Recognition of a fungal A/B barrel protein by a nanobody

A protein surface that mixes nonpolar and charged side chains poses two problems at once: a binder must cover the nonpolar groups without stripping the charges of water and leaving them unpaired. The site studied here, on a stress-response A/B barrel domain-containing protein from Clonostachys, was such a surface, formed by two helical stretches and a loop. All structures and binding effects described below came from prediction rather than measurement.

Target sequence: MAANQHVYHIILIKTKPSTTSIQIDEWAAVAKSNVGKIPGLLSSRIGTPQAPLSTARTKGYEVGVVMIFESAQALADFGKNPIHELSAKLSKEFAEDRLAFDFFDMPLSC

Starting nanobody: QVQLVETGGGLVQAGGSLRLSCAASGNTSNIFMMGWYRQAPGKQRELVAAILKYGTIFYADSVQGRFTISRDNAKNAVYLQMNSLTPEDTAVYFCNAVALIANPSAPPAAYWGQGTQVTVSS

The predicted pose of the binder on its target:
Amino acid sequence: MAANQHVYHIILIKTKPSTTSIQIDEWAAVAKSNVGKIPGLLSSRIGTPQAPLSTARTKGYEVGVVMIFESAQALADFGKNPIHELSAKLSKEFAEDRLAFDFFDMPLSC
Amino acid sequence: QVQLVETGGGLVQAGGSLRLSCAASGNTSNIFMMGWYRQAPGKQRELVAAILKYGTIFYADSVQGRFTISRDNAKNAVYLQMNSLTPEDTAVYFCNAVALIANPSAPPAAYWGQGTQVTVSS
């Protein structure tokens, strides 16, 4: 049991050419609202690159997500939680591709 | 700052229909989603249907084609028409509203009604 280690869940999304700002706004609001509804989801940060942040190295990914879960079990439970369905369905409508990257924060020796 | 009042629950025979209503009052200007969740005994609360600010509608797979959500913007109210009910639809149904708050980095605020019981007998 991987108790007590927070998981950083990173999602990068390439959007379909037809994607509207309304689709992204609605999805982001719903996805952020899952904090407090889904056990073990500690935070959700969502955004798009804005000046002065460069897009030169984004490789076509236009939306960034950082979620923090209290444990690996919480992340697994999140994927099965029926409350997650709305945000998952909304992103499916505009996502051309998704990159997912999960990690535990690397401990430093003291 | 948002109060939600549900009505319309009750006991109904399988195959029957019910219509749930939820009216929002208070500081309603920043609501971007209203919807219905349900919770059966021993199960997780699940989203049933939602309607978003710009008209996007969602239904859970288990209710698609049988339930219809609608909205009256003038009254800040949403309705859930539930047709072809089965005993598996028995649950407490909760109205939910989600509103943006002044701090854009904070999670949106969620408001819940007290719930209304729907019981479908076989």

Residues were numbered sequentially along each chain, not by an antibody scheme. In the starting model, the binder's CDR1 lay against target A29, V30 and L86, while CDR2 reached from target I22 and E26 to E85, L86 and K89. CDR3 met target K32, S33 and V35, and framework Y37 hydrogen-bonded to target K37. Each trial made one substitution in the reference, meaning the best binder so far.

1. Y54H, in CDR2, was evaluated for its effect on binding, and the prediction was neutral. Like tyrosine, histidine rested against target I22 and E26 and kept a backbone hydrogen bond with E26. The smaller ring apparently did the same job, and the starting design remained the reference.

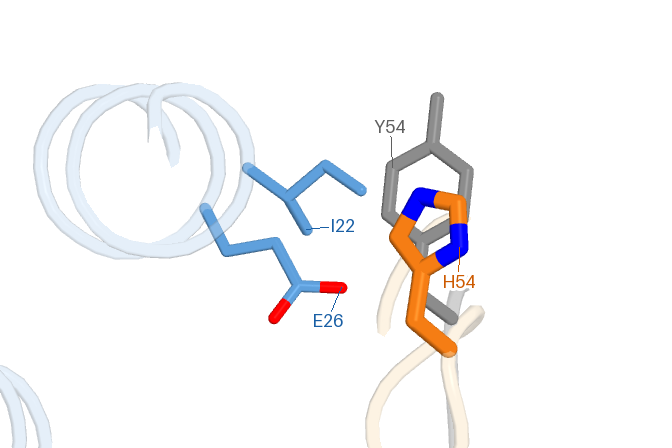
Y54H beside target I22 and E26, with the old side chain in gray, the new one in orange and target residues in blue. Here and below, any dashes link polar atoms that lie close in one sampled model; the text goes by what most predictions agree on, which may be fewer bonds.

2. With A106I applied in CDR3, predicted binding was maintained. Neither alanine nor isoleucine made a lasting contact with the target, although binder A110 now touched target K37. The added nonpolar bulk seemed to have nothing to cover, and it was not kept.

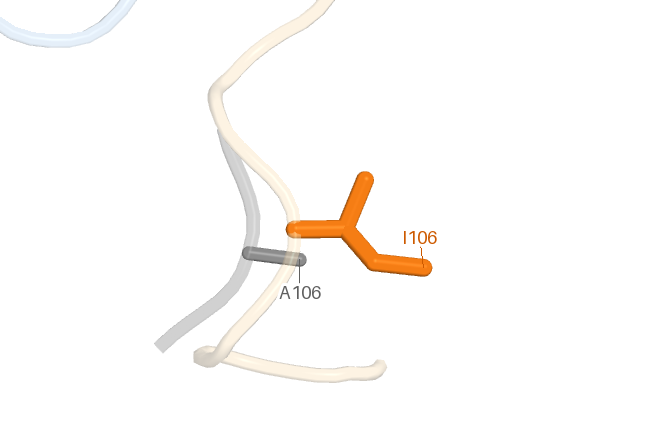
A106I, with no target residue near enough to be drawn.

3. All told, the P107V variant was predicted to bind much as the reference did. Valine took over proline's contact between CDR3 and V35 in the target loop, and binder P104 gained a backbone hydrogen bond with target K32. Exchanging one small nonpolar side chain for another brought no clear benefit, so proline stayed.

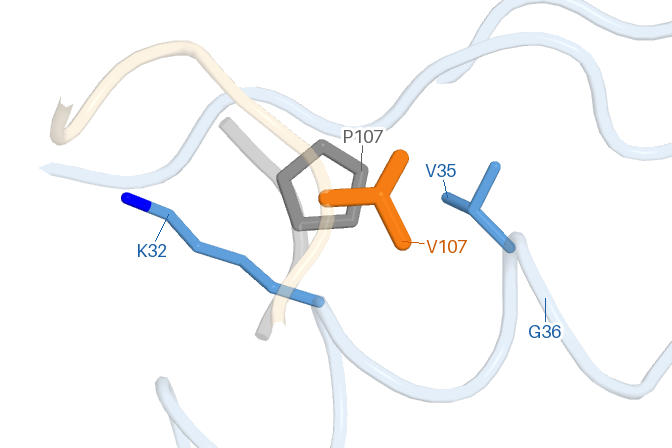
P107V with target K32, V35 and G36.

4. Carrying L100Y in CDR3, the binder was expected to attach with about equal firmness. Leucine had only grazed target A29, whereas tyrosine lay against it. An alanine methyl group offers little surface to bury, which may be why the closer contact did not help. The reference was unchanged.

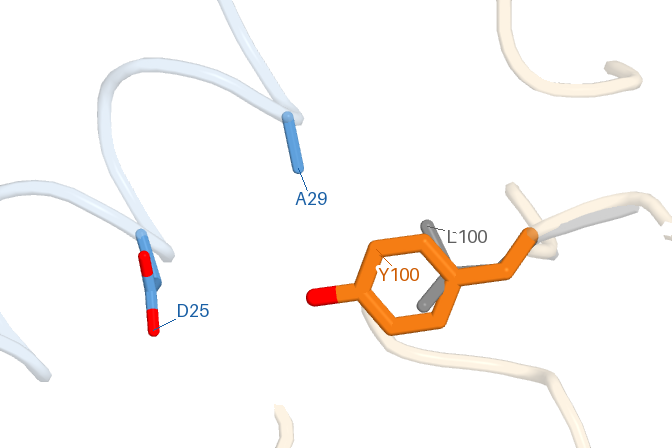
L100Y with target D25 and A29.

5. After Y54F, the modelled complex held about as well as before. Phenylalanine preserved the contacts with target I22 and E26, but the backbone hydrogen bond to E26 disappeared. Neither that bond nor the tyrosine hydroxyl appeared essential, and the substitution was set aside.

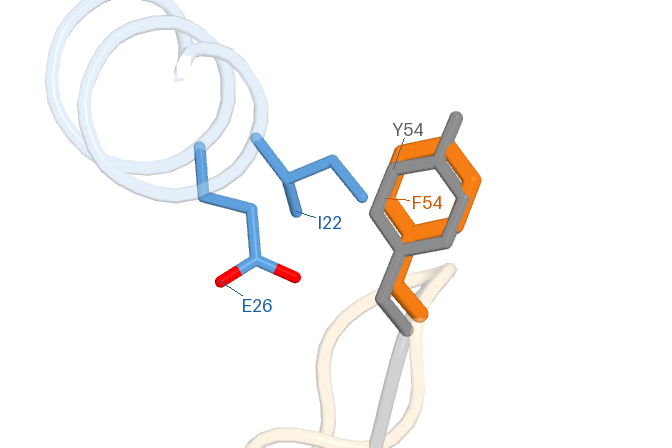
Y54F with target I22 and E26.

6. For Y54R, the predicted effect on binding was favorable. Arginine still touched target I22, but formed a salt bridge with E26 in place of tyrosine's packing and backbone hydrogen bond. Elsewhere, binder S105 lost a backbone hydrogen bond with target R45. Arginine's hydrocarbon stem and cationic tip suit an isoleucine lying beside a glutamate, and the charge probably supplied what the three rings had lacked. This variant became the reference.

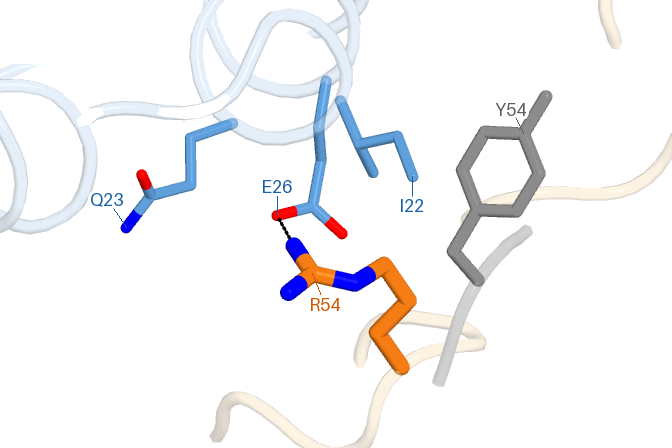
Y54R with target I22, Q23 and E26.

7. With F58H applied in CDR2, predicted binding was greatly reduced. Phenylalanine had lain against L86 and K89 on a target helix, but the histidine variant could not be placed on the target with confidence. A more polar ring may have been a poor cover for leucine, though no reliable contacts were available to test that reading. F58 was retained.

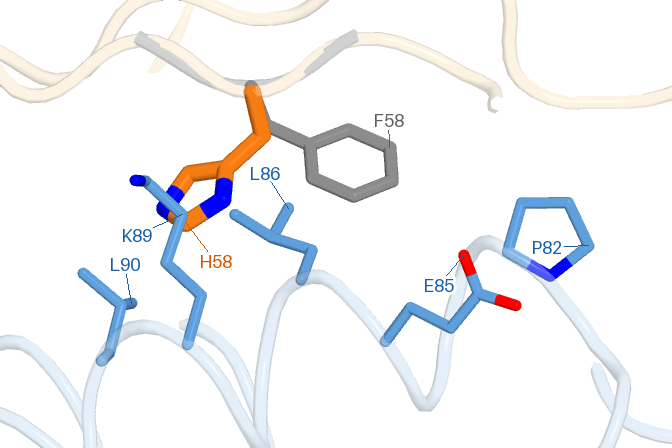
F58H laid onto the reference pose, with target P82, E85, L86, K89 and L90.

8. The F58L variant, on balance, bound no differently in the prediction. Leucine met target L90 instead of L86 and K89, and binder R54 added packing against target E26. The position therefore seemed to accept a nonpolar side chain without a ring, but with no gain the reference stood.

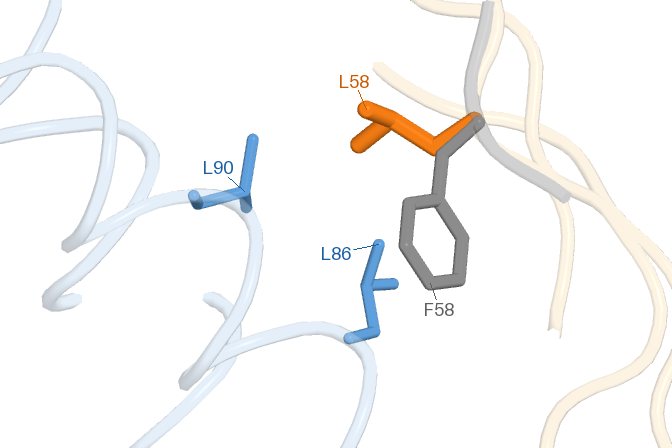
F58L with target L86 and L90, the reference binder laid onto the variant's pose.

9. Bearing A50F in CDR2, the binder was expected to attach far less firmly. Alanine had been in contact with target L86, and with phenylalanine no dependable arrangement of the complex emerged. A plausible explanation was that the space suited a methyl group and could not admit a ring. Alanine was kept.

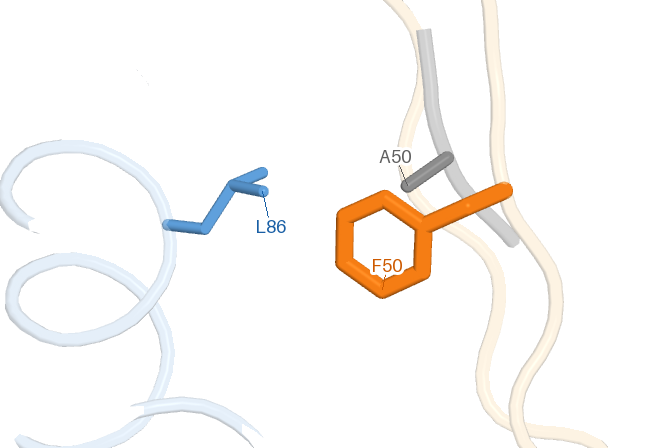
A50F with target L86.

10. Owing to L52V, also in CDR2, the modelled complex weakened. Leucine had touched target L90, and valine touched both L90 and E26. Binder Y37, R54 and P107 also picked up contacts with target I83, E26 and V35, respectively. These additions did not explain the decline, although a shorter, β-branched side chain may have fitted less well. The substitution was dropped.

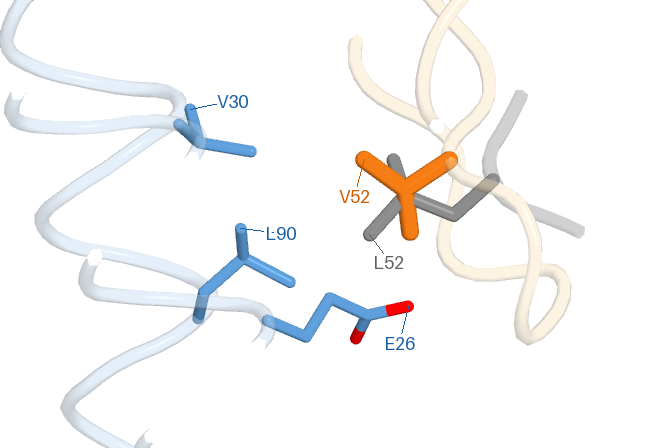
L52V with target E26, V30 and L90.

11. P107Q was evaluated next, and the computed effect was favorable. In this reference, proline had no lasting target contact, and glutamine only brushed target K32. Binder L100 came against target E26, while binder R45 moved near the like charge of target K37. The contacts gave no clear reason for the gain. Since valine had made no difference in the starting design, glutamine's length or polarity may have mattered more than the removal of proline. The reference now carried Y54R/P107Q.

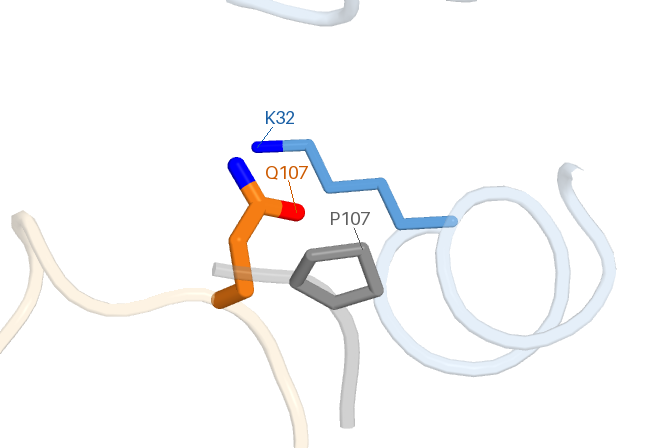
P107Q with target K32.

12. With F58N in place, predicted binding was reduced. Phenylalanine now spanned target P82, E85, L86 and K89, of which asparagine reached only L86. Binder M33 lost target L86 and binder F32 lost target E26, although binder Y37 gained a hydrogen bond to target K37. As with histidine, a polar side chain seemed ill suited to this patch, and the reference was kept.

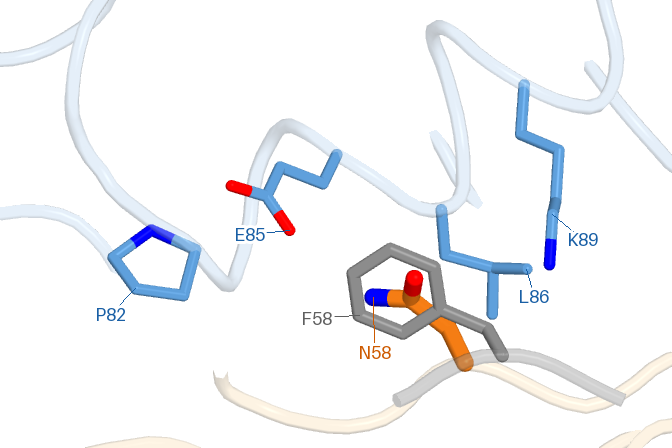
F58N with target P82, E85, L86 and K89.

13. All told, the reversion R54Y was predicted to bind much more weakly. Arginine had formed salt bridges with target E26 and E93, whereas tyrosine merely lay against I22 and E26. The binder shifted, its V98 and L100 leaving target A29 and D25, and new hydrogen bonds from its Y37 and T56 did not compensate. The result supported a role for positive charge here, and arginine stayed.

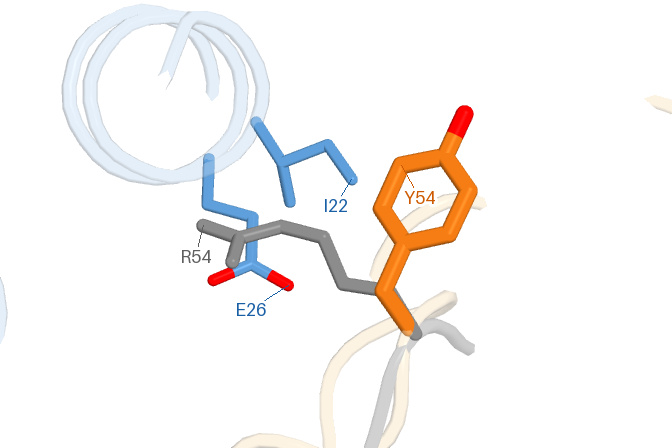
R54Y with target I22 and E26, the reference binder laid onto the variant's pose.

14. Carrying F58W, the binder was expected to attach less firmly. Tryptophan kept target P82, E85 and L86 and hydrogen-bonded to E85, but gave up K89. The binder moved, and its framework L47 lost contact with target L86. The larger ring perhaps disturbed the surrounding fit by more than a hydrogen bond could repay, and it was not adopted.

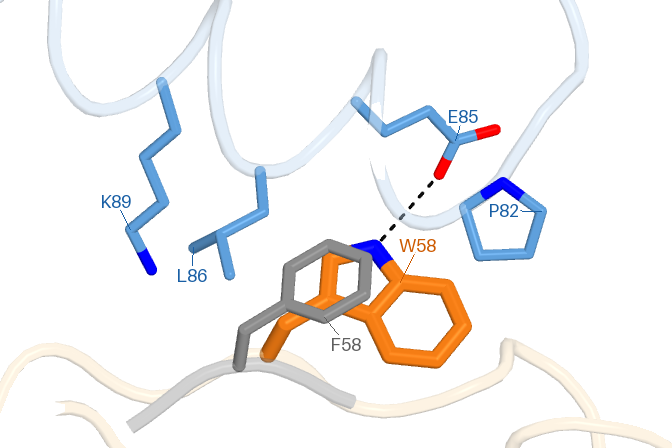
F58W with target P82, E85, L86 and K89.

15. Owing to V98D in CDR3, the modelled complex strengthened greatly. Valine had rested on target A29 and S33, whereas aspartate formed a salt bridge with target K37. As the binder resettled, its Y37 packed against and hydrogen-bonded to that lysine, and its R45 no longer lay near it. Binder L52 gained target E26, while binder F32 and M33 lost target E26 and L86, respectively. Giving the lysine an opposite charge in place of a like one probably outweighed the lost packing. The reference became Y54R/V98D/P107Q.

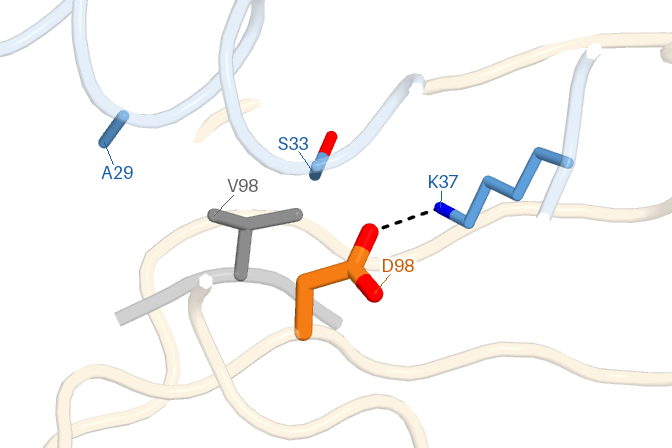
V98D with target A29, S33 and K37.

16. For R54I, the prediction was unfavorable. Arginine had packed against target I22 and E26 and paired with the E26 carboxylate, while isoleucine kept only the packing on E26. Binder L52, T56 and F58 also lost target V30, L90 and P82, respectively. Once again an uncharged residue fell short of arginine, which was retained.

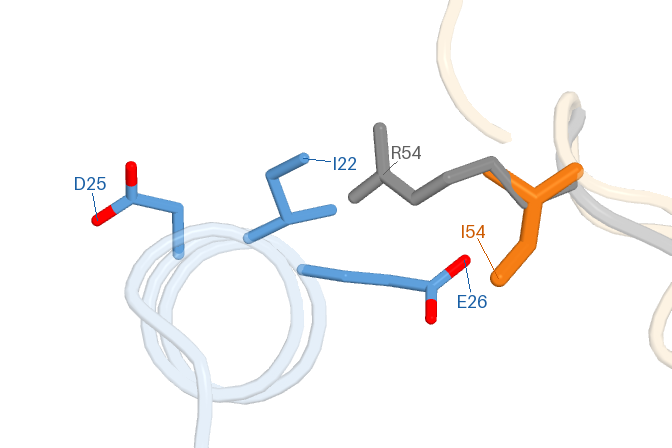
R54I with target I22, D25 and E26.

17. With L52R applied, predicted binding fell sharply. Leucine had lain among target E26, V30 and L90. Arginine formed salt bridges with target E26 and E93 but abandoned the nonpolar contacts. The binder shifted, its M33 leaving target V30 and its Y37 losing target K37. Together with the valine result, this suggested that leucine's fit mattered more here than additional ion pairs, and leucine was kept.

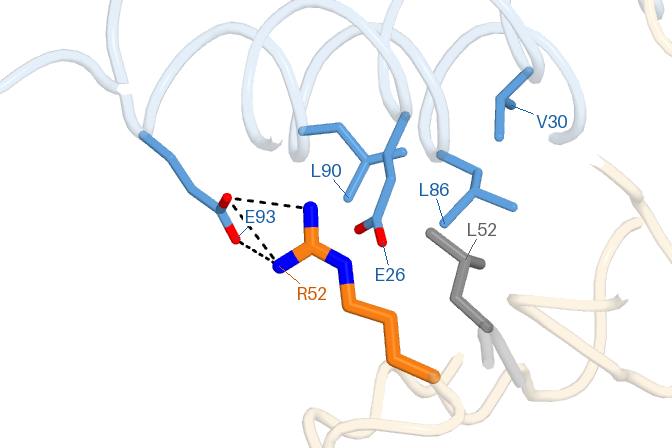
L52R with target E26, V30, L86, L90 and E93.

The best design overall was Y54R/V98D/P107Q, which had a confidently modelled interface and was predicted to bind far better than the starting nanobody.

Final sequence: QVQLVETGGGLVQAGGSLRLSCAASGNTSNIFMMGWYRQAPGKQRELVAAILKRGTIFYADSVQGRFTISRDNAKNAVYLQMNSLTPEDTAVYFCNADALIANPSAQPAAYWGQGTQVTVSS

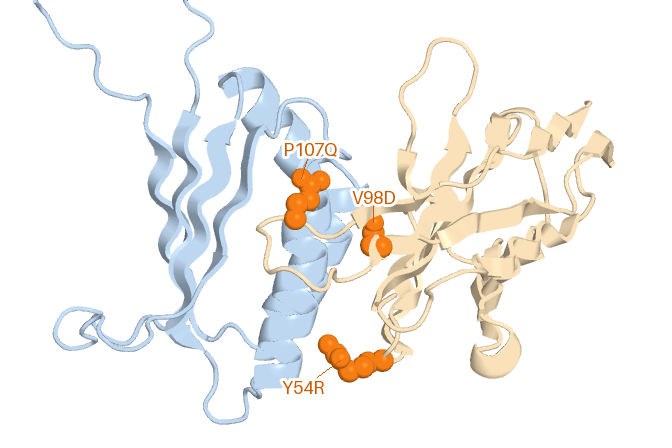
The final complex, with the target in pale blue, the binder in pale orange and the substituted side chains as orange spheres.

For this target, the predictions favored nonpolar packing flanked by two complementary charges. Binder position 54 did best with arginine, paired with target E26. Position 98 did better with aspartate, paired with target K37, which binder Y37, N96 and W112 also engaged in the final model. Between these charges, binder F32, M33, L52 and F58 covered target A29, V30, L86 and L90. Position 52 favored leucine, position 58 phenylalanine or leucine, and position 50 the small alanine. Glutamine was preferred at 107, where it finally hydrogen-bonded to the backbone of target V35, although that bond was absent when the gain first appeared.

The predictions argued against uncharged replacements for binder R54, a bulky ring at 50, valine or arginine at 52, and polar or oversized side chains at 58, and they showed no return from extra bulk at 100 or 106. A new salt bridge appeared to help when it fitted the surrounding interface, but not when it displaced the nonpolar packing at position 52.